The target is a bacterial MmcQ/YjbR family DNA-binding protein.

Target sequence: MTATKALTIDQLDTLCAALPGATRSIKWEVDLVWSVGGKMFVVYCTLGPERGRLSFKVDTDRFLELSDQPGMMAAPYMARAFWICVSEPERYASRTLAEHVRHSYTLVRSRLSKRMQASLPDA

Starting binder sequence: MVSKKEMKRIIYEIIEKNGGELTDEVEEEFTKLMLKKGVEKEEINAFLRIFYFQWDLGIKDIRFN

The two are predicted to dock like this:
């Protein structure tokens, strides 16, 4: 079944695999991490009590607004880098979460060194 | 019992030995050593996750509180 809220692993993978230069890893047994230029842009919990939670980078001028939304919070240990954790993903349309992930990719990619950005496929 | 402070010291030592980068090989070596010291796998993974997040974001004073 295709979910209309939250993101499944398959939905996240389909979305991220389409992003130029994005690479996939599973870390610490349960965390699905997608990265660009060696820097993560989304972390997704695949198993356990936090299954389905995802975290991503947001614009600095939207950070406070997003961190105040229901089921969103400043990502633990990552707030200084303007990351949001979606603790209740079932509150959000899948397309809304996908848009946040795409934007995080753009933000992370834009902060890579010029040399690294030049080595990636065209966006 | 291995404290978070001691775990932090050990992983930095392994990173330095391996060229200053936090690689899969560093994480694997750290995990093997912590298992030998009797740290539960779940605790090792939690430590690595928190450490990696801050390392990847360029945070210099990595914290566990």
């Amino acid at each position: 079944m295709t979910a209309t809220k939250a993101l499944t692993i398959d939905q996240l993978d389909t979305l991220c695999a389409a992003l130029p230069g994005a690479t996939r890893s599973i870390k610490w047994e349960v965390d699905l991490v997608w990265s660009v230029g060696g820097k993560m842009f989304v972390v997704y919990c695949t198993l356990g009590p936090e299954r389905g939670r995802l975290s991503f980078k947001v614009d600095t001028d939207r950070f406070l607004e997003l961190s105040d939304q229901p089921g969103m919070m400043a990502a633990p240990y990552m707030a200084r880098a303007f990351w949001i954790c979606v603790s209740e993903p079932e509150r959000y349309a899948s397309r809304t979460l996908a848009e946040h992930v795409r934007h995080s990719y753009t933000l992370v990619r834009s902060r890579l060194s010029k040399r690294m950005q030049a080595s990636l496929p065209d966006a | 019992m291995v404290s978070k402070k001691e775990m932090k010291r050990i992983i930095y030592e392994i990173i330095e030995k391996n060229g200053g980068e936090l690689t899969d090989e560093v994480e694997e070596e750290f995990t093997k050593l912590m298992l030998k010291k009797g740290v539960e796998k779940e605790e090792i993974n939690a430590f690595l996750r928190i450490f990696y997040f801050q390392w990847d974001l360029g945070i210099k004073d990595i914290r566990f509180n």

All structures and changes in binding described here are predictions of a computational model, not experimental observations.

Problem. The starting binder is our reference until a variant improves on it. Its last residue, Asn65, only grazes target Tyr77. What does N65L do?

Solution. Predicted affinity is essentially unchanged, and the substitution is not kept. Leu65 does settle against the Tyr77 ring, but a contact at the end of the chain may be too mobile to add much.

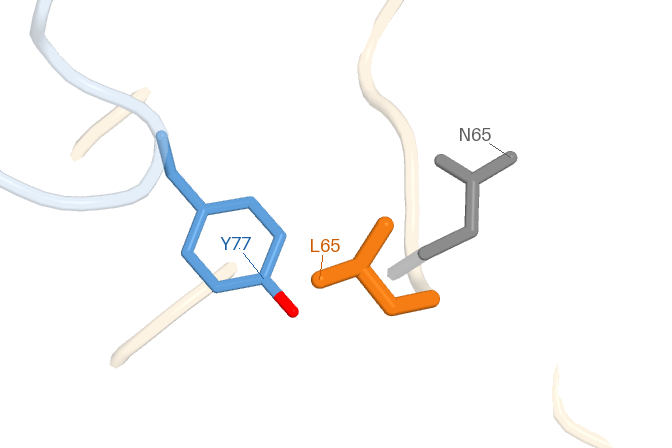
N65L beside target Tyr77, with the old side chain in gray, the new one in orange and the target in blue. Each close-up shows one of several predicted models, with close polar atoms joined by dashes; a bond that most other predictions lack is treated as absent in the text.

Problem. In binder helix 3, Arg49 lies against target Trp28 and forms a salt bridge with Asp31. Binder Asp56 touches target Lys39 and Met40, with backbone hydrogen bonds to both. How does R49K+D56N fare?

Solution. It is a far better predicted binder and becomes the reference. Lys49 keeps the arginine's contacts, while Asn56 keeps the aspartate's and adds a hydrogen bond to the backbone of target Gly38. An amide can donate a hydrogen bond where a carboxylate cannot, which may explain the gain, although neither substitution is tested alone.

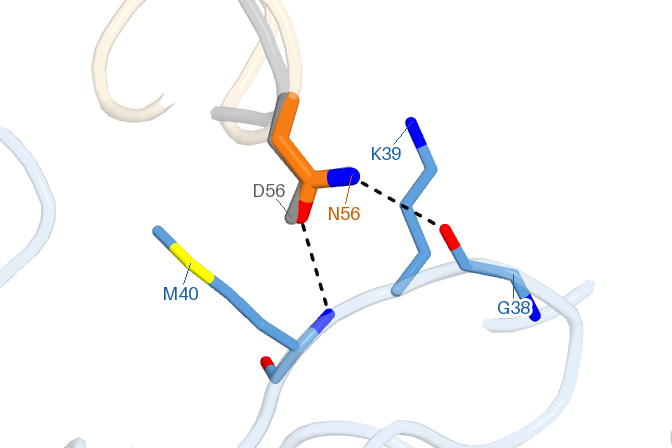
D56N with target Gly38, Lys39 and Met40.

Problem. Binder Lys41 rests against target Glu29 in a salt bridge, and binder Leu48 leans on target Trp28. What follows from K41H+L48M?

Solution. The modelled interaction gets much weaker, so the reference stands. His41 makes a hydrogen bond to Glu29 in place of the salt bridge, Met48 hardly reaches Trp28, and binder Asn56 loses its packing against target Met40. Lost charge pairing and a looser fit could both contribute.

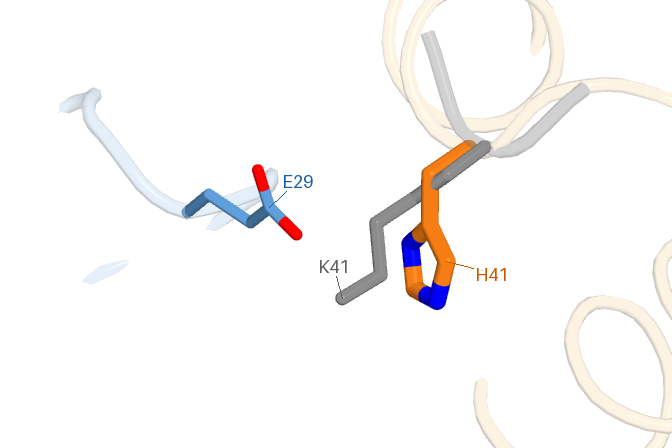
K41H next to target Glu29.

Problem. Binder Asn45 and Lys49, a helical turn apart, both touch target Trp28, and the lysine also pairs with target Asp31. What happens when N45I+K49L makes both hydrophobic?

Solution. The calculation strongly disfavors the variant. It cannot place the binder reliably, so there are no new contacts to read. Leucine cannot form a salt bridge with Asp31, which is a plausible cause, but this pair does not separate the substitutions.

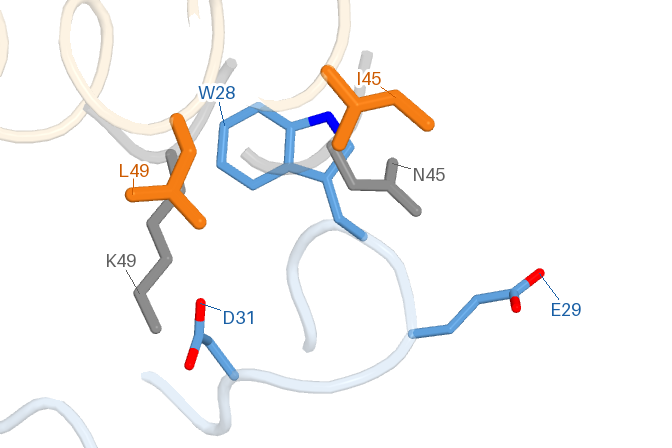
N45I+K49L with target Trp28, Glu29 and Asp31.

Problem. Binder Tyr52 sits against target Lys27, Trp28 and Met40, while binder Lys49 meets Trp28 and Asp31. K49R+Y52H restores the original arginine and shrinks the ring at 52. Which way does the prediction move?

Solution. Predicted affinity is far lower, and no dependable bound arrangement emerges. Arginine makes the same contacts as lysine in the starting binder, so suspicion falls on the smaller, more polar histidine, though a cost from Arg49 cannot be excluded.

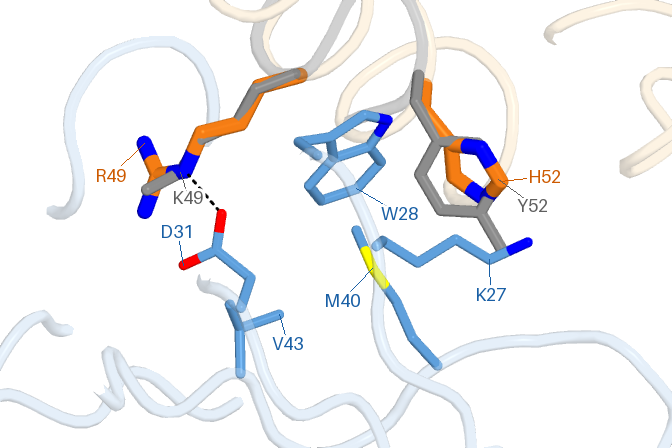
K49R+Y52H among target Lys27, Trp28, Asp31, Met40 and Val43.

Problem. Binder Asn56 is hydrogen bonded along target Gly38, Lys39 and Met40. Valine is similar in size but nonpolar. What is the effect of N56V?

Solution. The predicted effect is negative. Val56 has only a marginal contact with Met40, the hydrogen bonds are gone, and neighboring binder Leu57 parts from target Trp83. This stretch of target backbone appears to need a polar partner.

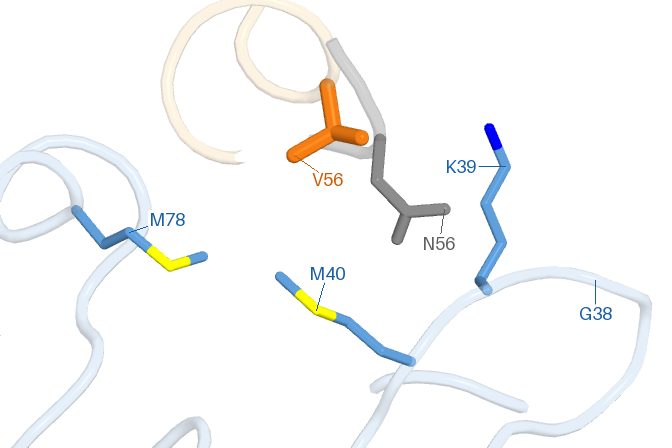
N56V with target Gly38, Lys39, Met40 and Met78.

Problem. From binder helix 2, Glu27 forms a salt bridge with target Lys27 and a hydrogen bond with target Trp28, which binder Leu48 also touches. What should we expect of E27H+L48I?

Solution. This is a much poorer predicted binder, whose position on the target is left uncertain. Histidine lacks the negative charge that complements the target lysine, and isoleucine branches closer to the backbone than leucine, so it may fit the helix differently. Either could be responsible.

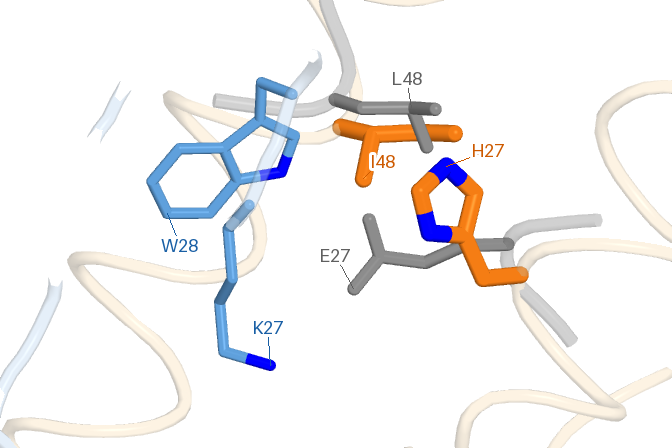
E27H+L48I near target Lys27 and Trp28.

Problem. Return to binder Asn56 and its bonds along target Gly38 to Met40. Leucine resembles asparagine in shape more closely than valine does. How does N56L compare with the reference?

Solution. It is heavily disfavored by the calculation, which finds no trustworthy structure for the complex. Together with the valine result, this suggests that shape cannot stand in for the amide's hydrogen bonding.

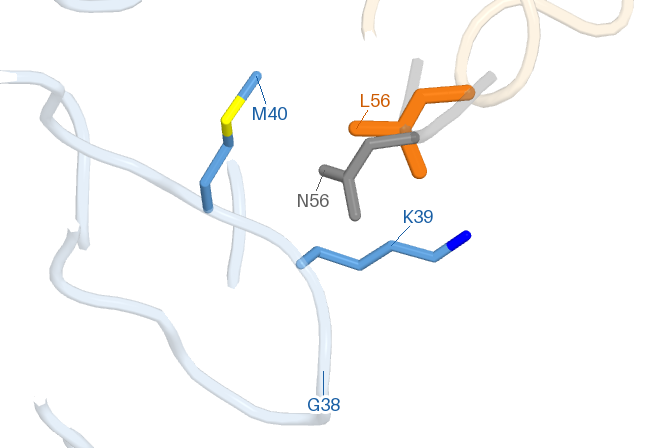
N56L alongside target Gly38, Lys39 and Met40.

Problem. Phe53, in binder helix 3, nestles among target Trp28, Met40, Val43 and Met78. What comes of exchanging one aromatic ring for another with F53H?

Solution. The modelled interaction becomes far weaker, with no reliable placement of the binder. The surrounding target side chains are largely nonpolar, so histidine probably fills the space less well and brings ring nitrogens that are costly to bury.

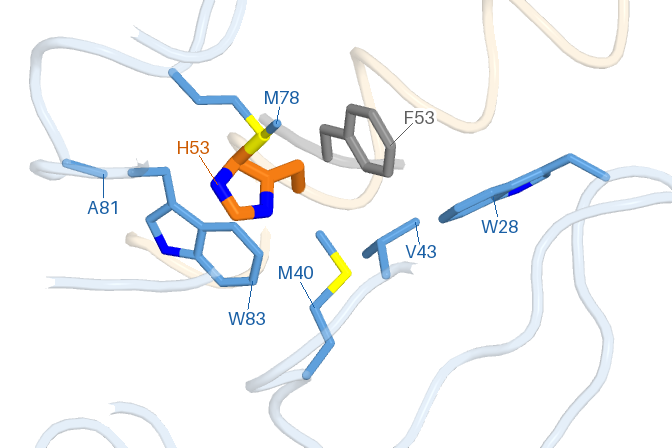
F53H amid target Trp28, Met40, Val43, Met78, Ala81 and Trp83.

Problem. Binder Asn65 still makes only glancing contact with target Tyr77. Does the negative charge introduced by N65E matter?

Solution. It does, and the predicted effect is strongly negative. Glu65 skims Tyr77 just as before, yet binder Asn56 loses its packing with target Met40, and binder Leu57 with target Trp83. The local contacts do not explain why the effect travels so far.

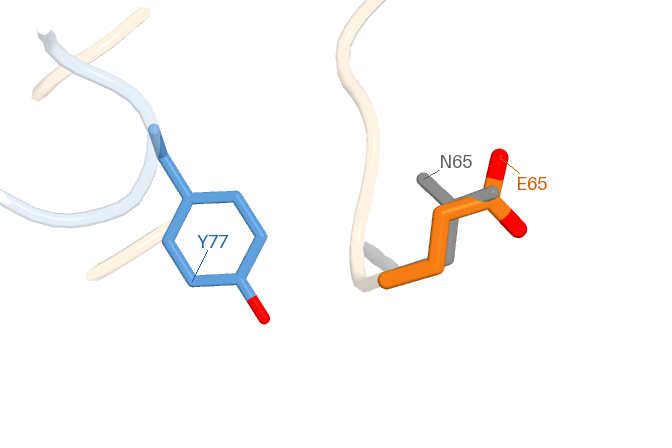
N65E beside target Tyr77.

Problem. Ile59, in the loop after binder helix 3, lies just within reach of target Tyr77 and Arg80. What does the larger side chain of I59F do?

Solution. Predicted affinity is higher, and I59F joins R49K+D56N in the reference. Phe59 lies against target Arg80 and Ala81. Binder Gln54 gains a hydrogen bond to Arg80 and binder Arg63 moves against the same residue, while binder Lys41 loses its packing with target Glu29 but keeps the salt bridge. The ring probably spans a gap and helps seat the loop around Arg80.

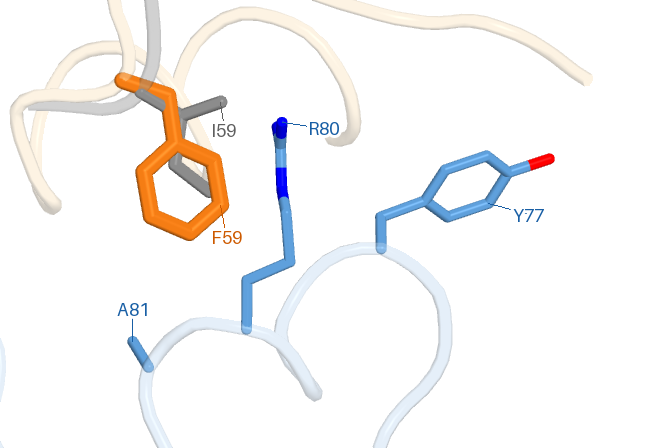
I59F with target Tyr77, Arg80 and Ala81.

Problem. Binder Tyr52 contacts target Lys27, Trp28 and Met40. Y52F removes only its hydroxyl group. What is the consequence?

Solution. The variant is a far poorer predicted binder. Phe52 keeps the same neighbors, but binder Gln54 loses its packing with target Tyr77, and binder Asn56 and Leu57 lose theirs with Met40. New contacts run from binder Lys41 to target Glu29 and from binder Phe53 to target Trp83. The hydroxyl may help set the position of the helix, although no hydrogen bond to the target accounts for this.

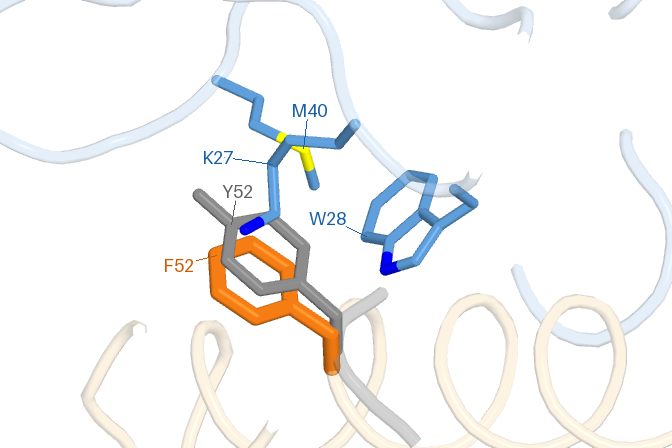
Y52F against target Lys27, Trp28 and Met40.

Problem. Binder Lys49 runs along target Trp28 and pairs its charge with target Asp31. What does K49L do on its own?

Solution. Predicted affinity is much lower. Leu49 still touches Trp28 but has no contact with Asp31. Lysine seems to suit this spot because it offers both a hydrocarbon stem for the ring and a charged tip for the carboxylate.

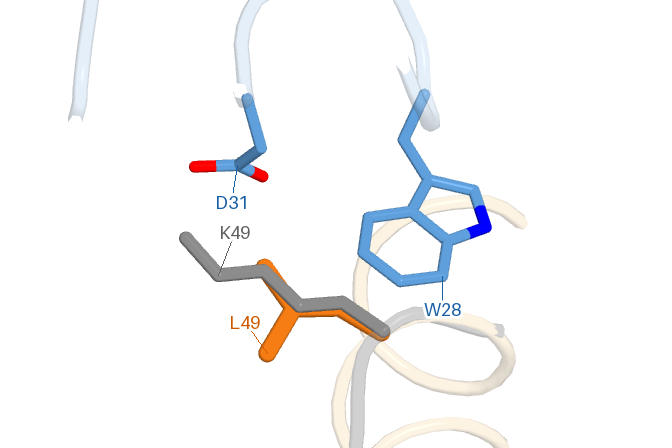
K49L with target Trp28 and Asp31.

Problem. Arg63 in the binder's loop rests on target Arg80, bringing like charges close together. How does the calculation treat R63K?

Solution. It strongly disfavors the substitution. Lys63 stays near the charge of Arg80 without nestling against it, and binder Leu57 loses target Met40, although binder Lys41 regains its packing with target Glu29. The flat ends of arginines can stack despite their charge, so lysine may keep the repulsion while giving up the compensation.

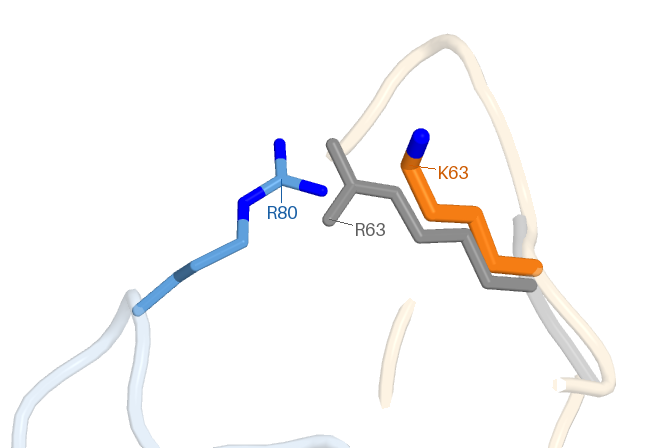
R63K near target Arg80.

Problem. Binder Phe53 touches target Trp28, Met40, Val43 and Met78, and binder Phe59 touches target Arg80 and Ala81. F53I+F59W shrinks the first and enlarges the second. What is the net result?

Solution. The predicted effect is large and negative. Ile53 reaches only the methionines, while Trp59 keeps the partners of Phe59. Binder Gln54 lets go of target Tyr77 and Arg80, and binder Asn56 loosens against Met40, though binder Lys41 closes on target Glu29. An underfilled pocket at 53 is the likelier cause, but the tryptophan is not cleared.

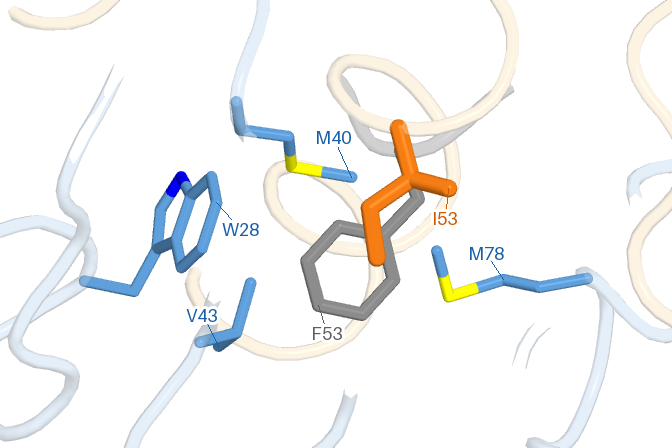
F53I among target Trp28, Met40, Val43 and Met78.

Problem. Binder Phe64, near the end of the chain, merely brushes target Tyr77. What happens when F64Y adds a hydroxyl?

Solution. The modelled interaction gets markedly weaker. Tyr64 has no consistent contact with the target. Binder Gln54 loses target Tyr77 and Arg80, and binder Asn56 loses its bond to target Gly38, while binder Lys41 gains packing with target Glu29. The effect is presumably indirect, perhaps through the shape of the loop.

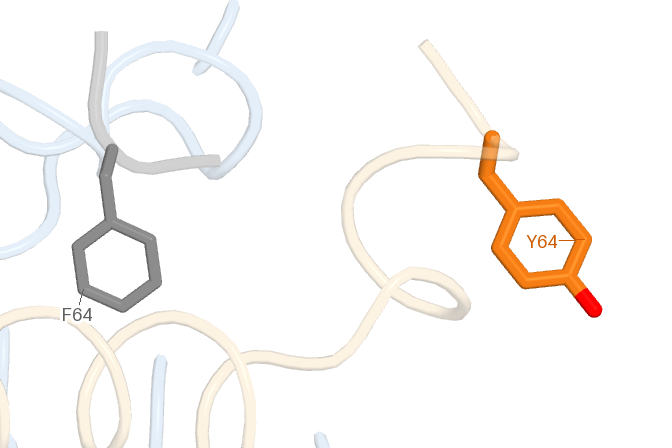
F64Y, with the old binder overlaid on the new pose and no target residue close enough to draw.

Problem. Binder Phe53 occupies the target's nonpolar pocket, and binder Asn56 bonds along target Gly38 to Met40. F53Y+N56Q lengthens each a little. Where does that leave the binder?

Solution. Its predicted affinity is far lower. Tyr53 keeps the pocket contacts and even adds a hydrogen bond to target Asp31. Gln56 still bonds to Gly38 and touches Met40, but loses the hydrogen bonds to Lys39 and Met40, and the salt bridge from binder Lys41 to target Glu29 breaks. The longer amide may be out of register, or the hydroxyl may shift the helix.

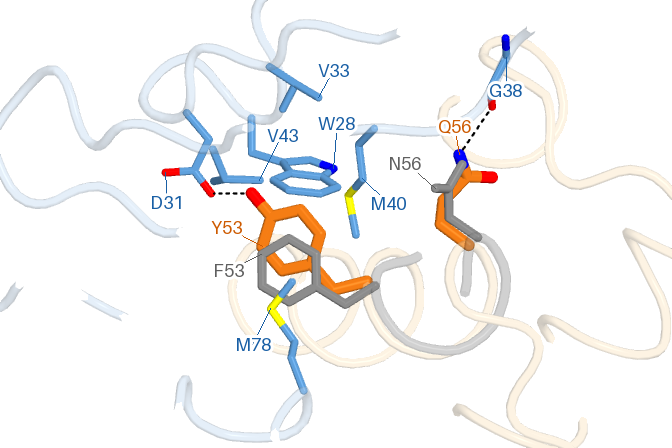
F53Y+N56Q with target residues including Trp28, Asp31, Gly38 and Met40.

Problem. Asn45, in binder helix 3, lies against target Trp28. What does a nonpolar side chain do there in N45L?

Solution. The predicted effect is about neutral, and the reference keeps Asn45. Leu45 touches target Glu29 as well as Trp28, to no evident benefit. This tolerance fits the idea that K49L drives the loss in N45I+K49L, although isoleucine is never tested alone.

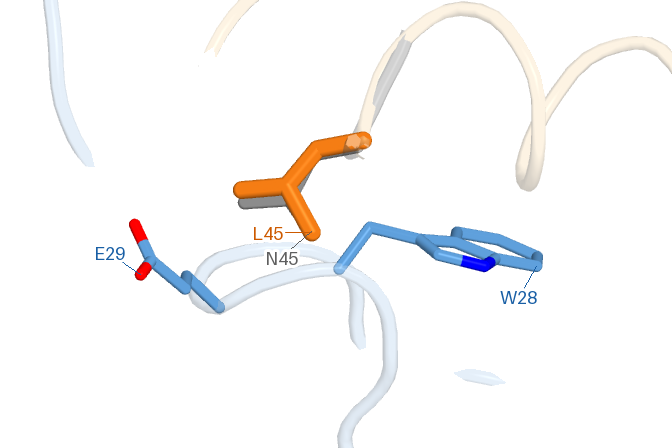
N45L beside target Trp28 and Glu29.

The best design overall carries R49K+D56N+I59F. It is a far better predicted binder than the starting sequence, and its interface is modelled with confidence.

Final binder sequence: MVSKKEMKRIIYEIIEKNGGELTDEVEEEFTKLMLKKGVEKEEINAFLKIFYFQWNLGFKDIRFN

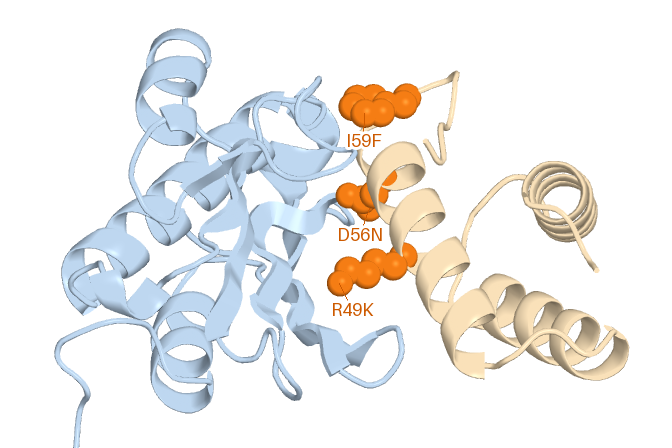
The whole final complex, with the target in pale blue, the binder in pale orange and the side chains of R49K+D56N+I59F as orange spheres.

What, then, does this target want from a binder? The predictions favor a helix with a nonpolar center: Phe53 in the pocket formed by target Trp28, Met40, Val43 and Met78, flanked by binder Tyr52, hydroxyl included, and Leu57. Beside it they favor a short amide, Asn56, to bond along the target backbone from Gly38 to Met40.

Around that center, the favored design matches charges. Binder Asp24 and Glu27 face target Lys27, binder Lys41 faces target Glu29, and binder Lys49, the only one of these substituted alone, faces target Asp31. Target Arg80 is best met by an aromatic ring at binder position 59, supported by Gln54 and Arg63.

The predictions argue against nonpolar side chains at binder positions 49 and 56, and against a smaller or more polar one at 53. Leucine at 45 or 65 is tolerated but brings no gain. They also caution against assuming that a conservative or peripheral substitution is harmless, since Y52F, R63K, F64Y and N65E each sharply lower predicted affinity while disturbing contacts made by other binder residues.